The target is a DUF2584 domain-containing protein from Bacillales, possibly a single domain of it.

Target sequence: MGFSIEVNGEIVTHNQAERLGDRSFRLVKDGYHLYPLDSKVDIQIEEQKPPFGTAVITKVEWSSGWTTLFYELVSLSSVN

Starting nanobody, numbered sequentially like the target: EVKLVESGGGLVQPGGSLRLSCAASGSTFSFFWMGWYRQTPGKQRDLVADIGRSGSTNYGDSVKGRFTISRDNTKNTVYLQMNSLKPEDTAVYYCYGVDQRLEKYWGQGTQVTVSS

Co-folded model of the target and the binder:
């Protein structure tokens, strides 16, 4: 397999996440990305901003140079 | 302007029960989730429970099995049934709501005191 995969430890949304339910979201990212499943990760709007909460990634799909993340918000930051 | 108004706090003996209510007013939208945090002096607010528009719930570990959260979407009101109360549950309980932008809105708080 001759393609690049980026390993990520947090979710950066750039306000592009689509809400699927009360706490369920879908986010499409360019390129192929690896994320830990079933463990808490920080979630933030921009790369250099404080996290606004934590989430659990439940599914990662790769297709045609794109990554689709499915995640559940667990908590929002206690700091507003 | 959105306002959250808590009621139902008070003094109760250990092992007793209280039911908290929180009504949201001033907006035509429903919060995606609503719930309760609590705070003792000198500490950060801790999650007690929250509930989404479709009924999904989340509980803090220290209250799981003793507290039950419920929601009436037609009244934009959330309820917290607090059973088997312990002195450690003494705190100011804050209602909160989370809107579509994930912004939090807070009530003014209601005191719950568990003491013999």
């Amino acid at each position: 397999m001759g393609f690049s995969i980026e390993v990520n430890g947090e979710i950066v949304t750039h306000n592009q996440a689509e809400r699927l339910g009360d706490r369920s979201f879908r986010l499409v990212k360019d390129g192929y990305h690896l994320y830990p499943l079933d463990s808490k990760v920080d979630i933030q709007i921009e790369e250099q901003k404080p996290p606004f909460g934590t989430a659990v990634i439940t599914k990662v799909e790769w297709s045609s140079g794109w990554t689709t993340l499915f995640y559940e918000l667990v908590s929002l930051s206690s700091v507003n | 302007e959105v306002k959250l108004v808590e009621s139902g706090g008070g003094l109760v003996q250990p092992g007793g029960s209280l039911r908290l209510s929180c009504a949201a007013s001033g907006s035509t939208f429903s919060f995606f989730w609503m719930g309760w945090y609590r705070q003792t002096p000198g500490k950060q607010r801790d999650l007690v429970a929250d509930i989404g528009r479709s009924g999904s719930t989340n509980y803090g570990d220290s209250v799981k099995g003793r507290f039950t959260i419920s929601r009436d979407n037609t009244k934009n009101t959330v309820y917290l049934q607090m059973n088997s109360l312990k002195p450690e549950d003494t705190a100011v309980y804050y209602c909160y709501g989370v809107d579509q932008r994930l912004e939090k809105y807070w009530g003014q708080g209601t005191q719950v005191t568990v003491s013999s």

All structures here, and every judgment that a change strengthens, weakens or preserves binding, come from computation rather than measurement.

## Round 1

The N58R/Q100D/K104V variant is predicted to be an improved binder and becomes the parent. The starting nanobody has no reliable placement to compare contacts with. In CDR3, Asp100 now forms a salt bridge and a backbone hydrogen bond with target Arg19, while Val104 gives target Leu76 a hydrophobic partner. In CDR2, Arg58 hydrogen-bonds to the target's Val74 backbone and lies against its Arg23 despite their like charges. Any of the three replacements may contribute.

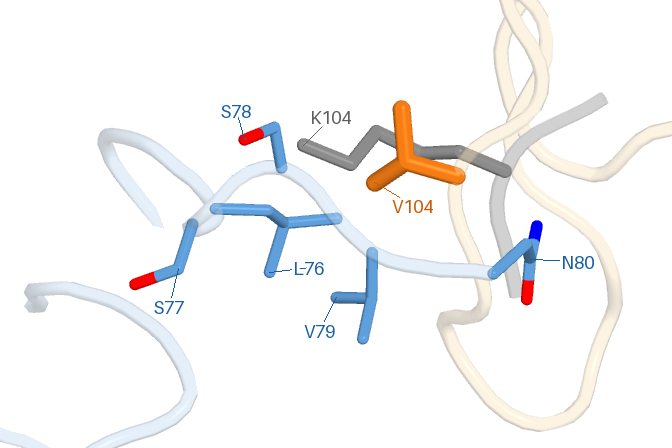
K104V near target Leu76 and Ser77, with the old side chain gray, the new one orange and target residues blue. Only one of the repeated predictions is pictured each time, with dashes for its possible hydrogen bonds; the description keeps to bonds found in a majority of the models.

## Round 2

W33L/R53T/L102E brings a predicted affinity gain and is carried forward. In CDR2, Thr53 removes a positive charge near target Arg19 and makes a backbone hydrogen bond with Asp22. Leu102 lay against target Phe52 and Leu73, whereas Glu102 meets Phe25, Phe52 and Tyr71 and hydrogen-bonds to the tyrosine. In CDR1, Leu33 keeps only the Arg23 contact from tryptophan's wider reach, but binder Tyr37 and Tyr96 now engage target Leu76. Charge relief and better polar pairing plausibly outweigh the lost bulk.

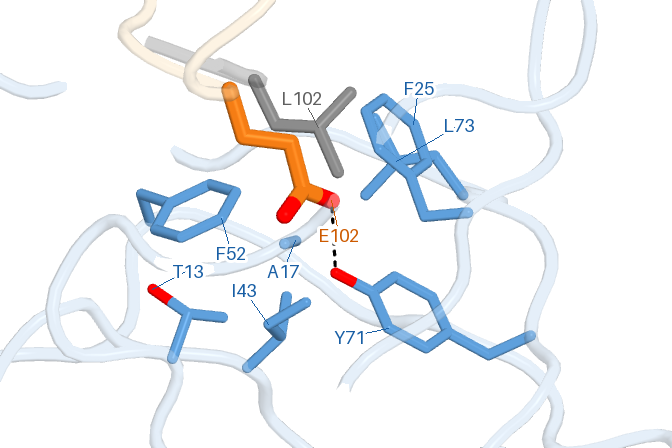
L102E among target Phe25, Phe52 and Tyr71, with the old binder laid onto the new pose.

## Round 3

For T57I/Y96R/D100Y, expected affinity falls far below the parent's, and no dependable complex emerges. Thr57 only grazed target Arg23, but Tyr96 covered Leu76 and Asp100 paired with Arg19. Putting a charge by the leucine or removing the salt bridge could each be costly.

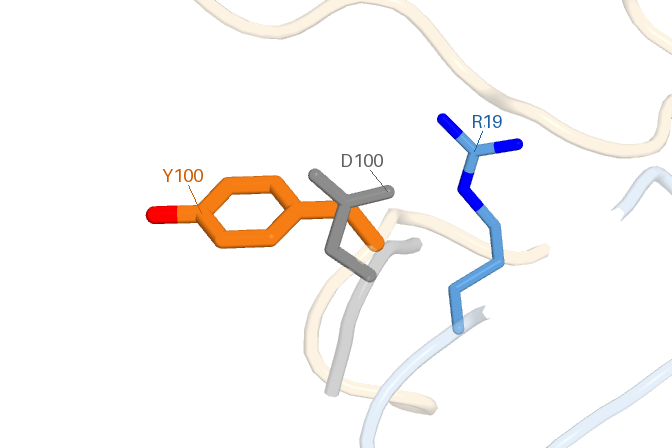
D100Y beside target Arg19, with the variant laid onto the parent's pose.

## Round 4

F32E/G55R is modelled as a roughly equivalent binder, so the parent stays. In CDR1, Phe32 touched target Arg19, Asp22 and Phe25, while Glu32 reaches only Arg19. Arg55, like the glycine, just brushes Asp22. New backbone hydrogen bonds from binder Val98 and Asp99 to Arg19 may offset the lost packing.

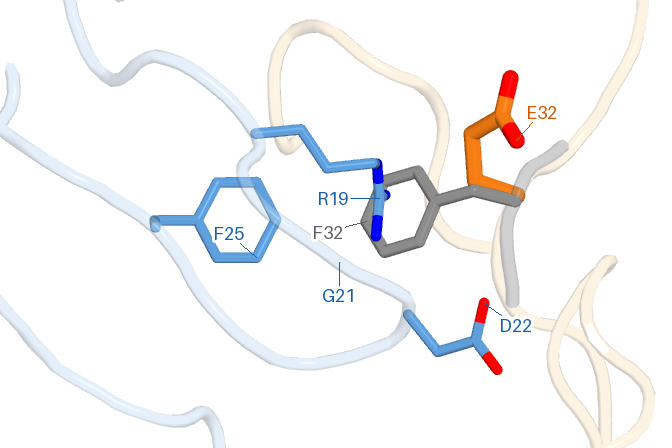
F32E near target Arg19, Asp22 and Phe25.

## Round 5

F32Y/R58K gives a predicted loss of affinity and is set aside. Tyr32 retains target Arg19 but leaves Asp22 and Phe25. Lys58 keeps the Val74 backbone bond but no longer lies along Arg23, and binder Ser56 loses its backbone bond to that arginine. Both replacements are conservative, yet the interface thins at both sites.

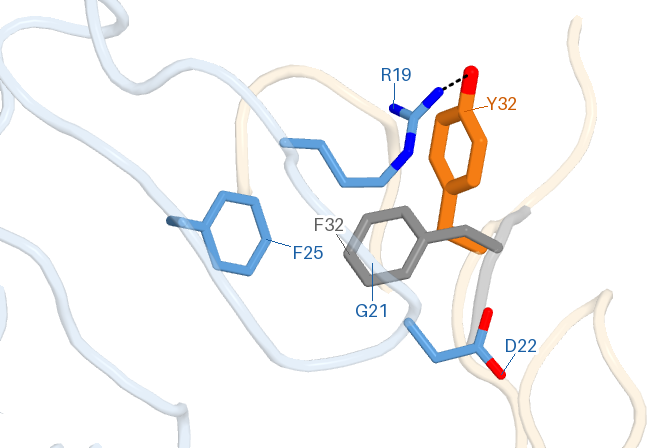
F32Y near target Arg19, Asp22 and Phe25.

## Round 6

With F32D/E102N, computed affinity drops steeply from the parent's and the binder cannot be placed reliably. The shorter Asn102 may fail to span the target's aromatic patch and reach Tyr71 as glutamate did. Asp32 also brings a negative charge near target Asp22, so the cause is unresolved.

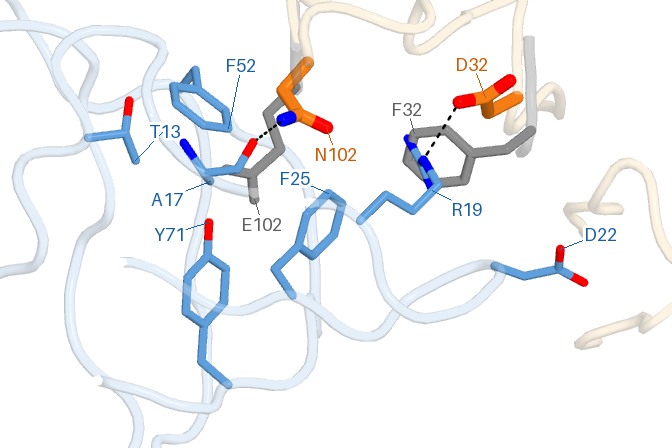
E102N and F32D with target Arg19, Asp22, Phe25, Phe52 and Tyr71.

## Round 7

The verdict on S54Y/R58Y is a weaker predicted binder, leaving the parent in place. In CDR2, Tyr54 keeps the backbone bond to target Asp22 but trades serine's side-chain bond for packing. Tyr58 loses the Val74 bond and hardly reaches Arg23, which also loses its contact with binder Leu33 and a hydrogen bond from Ser56. Aromatic bulk seems a poor substitute for this polar network.

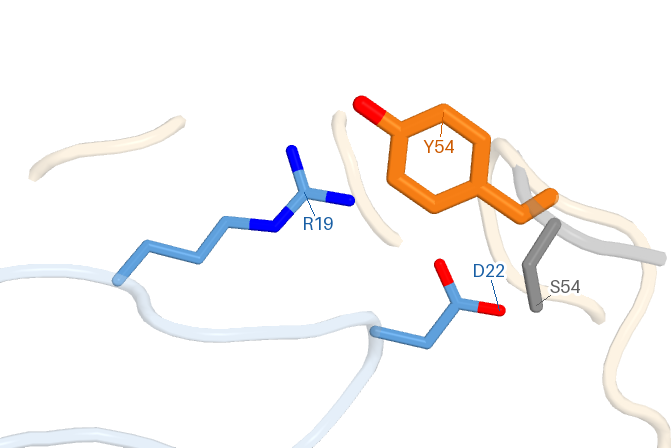
S54Y beside target Arg19 and Asp22.

## Round 8

G52Y/D100M leads to a large predicted affinity loss, with no credible pose, and is dropped. Gly52 in CDR2 lightly touched target Asp22 and Arg23, where a ring may not fit. Methionine at 100 also cannot form the salt bridge to target Arg19.

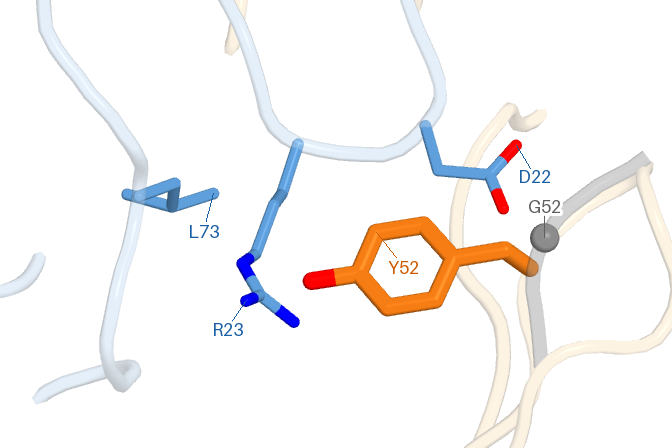
G52Y near target Asp22, Arg23 and Leu73.

## Round 9

Expected affinity for D50P/R58S is far below the parent's, and the placement is uncertain. Pro50 removes CDR2's salt bridge to target Arg23 and may distort the binder's strand. Ser58 is probably too short to reach the target's Val74 backbone as arginine did.

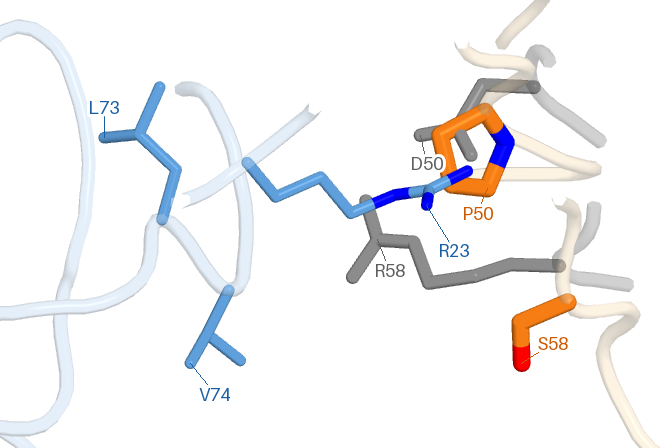
R58S and D50P near target Arg23 and Val74, with the variant laid onto the parent's pose.

## Round 10

G52H/E102Y is predicted to be a much poorer binder, lacking a settled pose, and is not kept. A ring again replaces the glycine beside target Asp22 and Arg23. Tyr102 might seem suited to the target's aromatic patch, but it could crowd the site or disrupt the bond glutamate made to Tyr71.

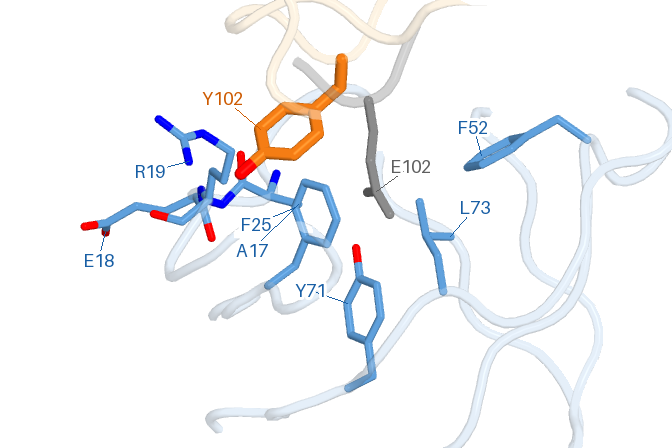
E102Y near target Phe25, Phe52 and Tyr71, with the variant laid onto the parent's pose.

## Round 11

F32N/D99G yields a predicted gain in affinity and becomes the parent. Asn32 keeps only the Arg19 contact of the phenylalanine. Asp99 had no stable partner, and Gly99 just skims target Phe25. The gains lie nearby in CDR3: Val98 meets target Leu73, Asp100 bonds backbone to backbone with Arg19, and Glu102 reaches Ala17. Smaller side chains may let the loop settle closer.

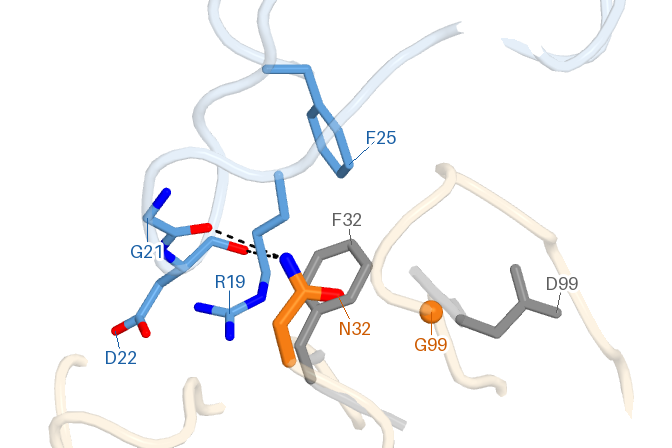
F32N and D99G near target Arg19, Asp22 and Phe25.

## Round 12

For G52D/S56G, modelled affinity declines sharply from the parent's and no trustworthy pose remains. Gly56 lacks the serine hydroxyl that bonded to target Asp22 and Arg23. Asp52 adds both bulk and a like charge beside Asp22. Every replacement of Gly52 so far accompanies a large loss, though always alongside another change.

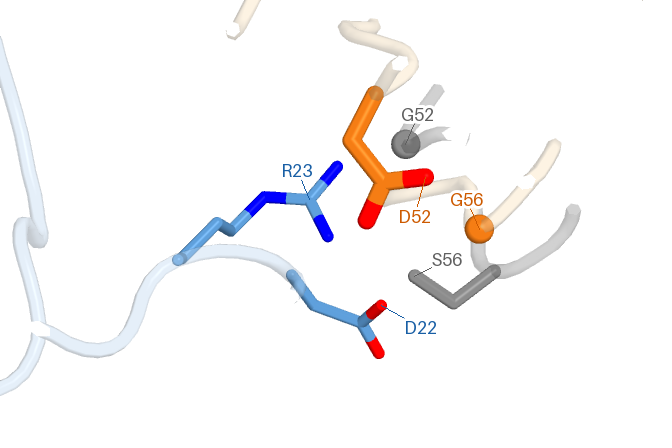
S56G and G52D beside target Asp22 and Arg23.

## Round 13

N32F/R101N is computed to be an impaired binder, so the parent stands. Phe32 regains target Asp22 and Phe25, but the CDR3 contacts gained in round 11 disappear even with Gly99 present. Asn101 faintly touches target Asn15, as the arginine did, and leaves Ala17. This suggests that a ring at 32 holds CDR3 back, although R101N may contribute.

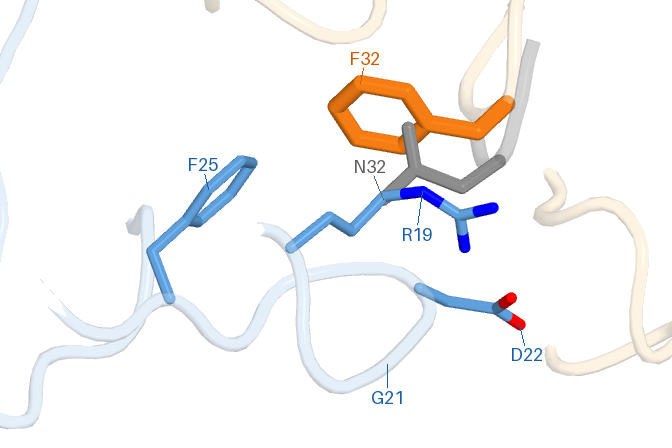
N32F near target Arg19, Asp22 and Phe25.

## Round 14

F31G/G99D produces a predicted affinity gain and is adopted. Phe31 in CDR1 had no lasting target contact, whereas Gly31 makes a backbone hydrogen bond with target Arg19. The restored Asp99 and its neighbor Val98 do likewise, while Asn32 draws away. Framework Trp106 also meets target Val79. Arg19 appears well served by main-chain partners, and Gly99 is evidently dispensable here.

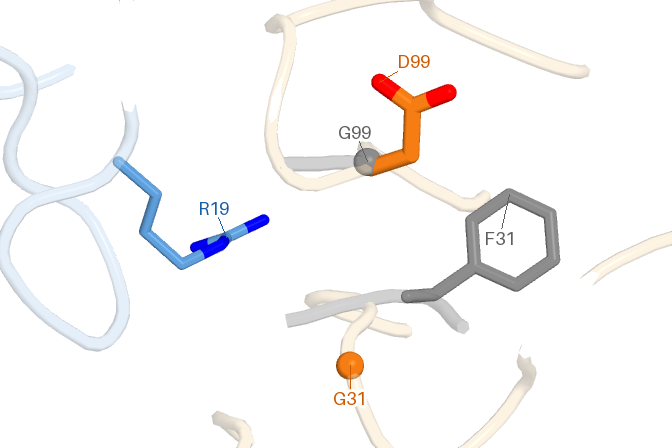
G99D and F31G around target Arg19.

## Round 15

Predicted affinity for G31S/D100N/Y105D shows no real departure from the parent, which is retained. Ser31 preserves the backbone bond to target Arg19. Asn100 keeps its own and adds a side-chain bond and packing there, so a negative charge at 100 seems unnecessary at this stage. Position 105 has no consistent contact before or after.

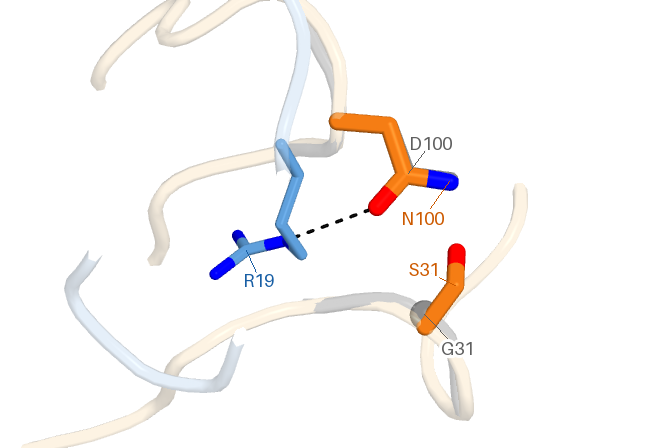
D100N and G31S around target Arg19.

## Round 16

F29V/E103Q is predicted to be a stronger binder and becomes the parent. In CDR3, Glu103 only brushed target Asn15, while Gln103, whose amide can both donate and accept, hydrogen-bonds to it. Framework Arg45 meets target Ser78, and Gly31 loses its Arg19 bond. Neither residue at 29 holds a target contact, so contacts cannot explain any effect of F29V.

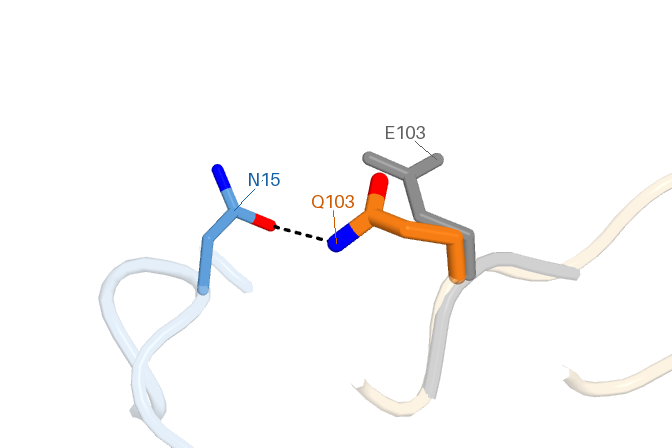
E103Q beside target Asn15.

## Round 17

N32D/S56I/Y96W shows a predicted affinity loss and is set aside. Ile56 keeps the backbone bond to target Arg23 but lacks the hydroxyl that bonded to Asp22 and Arg23, the likeliest cost. Asp32 remains marginal to Arg19, and Trp96 covers Leu76 as tyrosine did. Gains from binder Gly31 to Arg19 and Val98 to Leu76 apparently do not compensate.

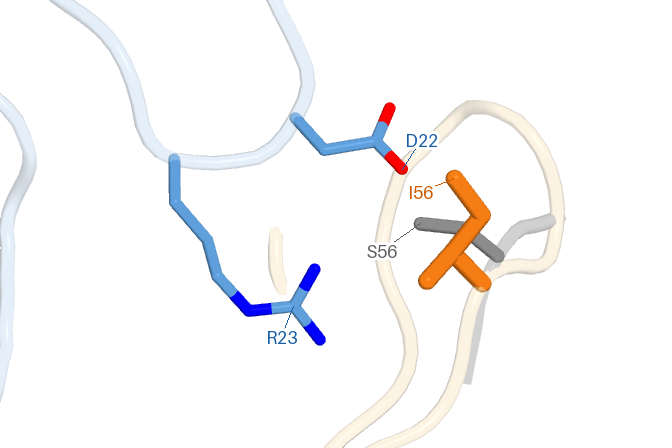
S56I beside target Asp22 and Arg23.

## What the target wants

The best design comes from round 16. It has a well-defined modelled interface and is predicted to bind far better than the start.

Final sequence: EVKLVESGGGLVQPGGSLRLSCAASGSTVSGNLMGWYRQTPGKQRDLVADIGTSGSTRYGDSVKGRFTISRDNTKNTVYLQMNSLKPEDTAVYYCYGVDDREQVYWGQGTQVTVSS

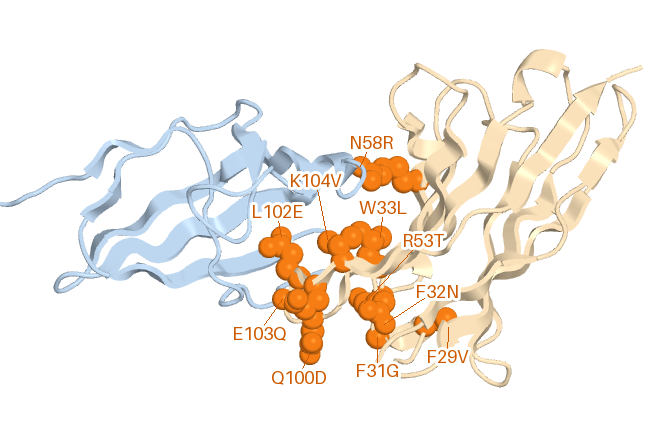
The final complex, with the target pale blue, the binder pale orange and side chains that differ from the start as orange spheres.

Because replacements always came in groups, preferences at single positions are inferences. At target Asp22 and Arg23, the predictions favor a compact, polar CDR2: Asp50 for the salt bridge, glycine at 52, and small hydroxyl side chains at 53, 54 and 56. Arg58 is favored for reaching the target's Val74 backbone despite the nearby like charge.

Target Arg19 is best met by the backbone of binder residues 98 to 100, with aspartate or asparagine at 100 and small residues at 31 and 32. The target's Phe25, Phe52 and Tyr71 suit Glu102, which combines packing with a hydrogen bond, and its Asn15 suits Gln103. Binder Val98 covers target Leu73, while Tyr37, Tyr96, Val104 and Trp106 supply hydrophobic surface around Leu76.

The predictions disfavor side chains at binder position 52, losing the hydroxyls at 54 and 56, replacing Arg58 or Glu102, large hydrophobic residues at 100, and rings or aspartate at 32.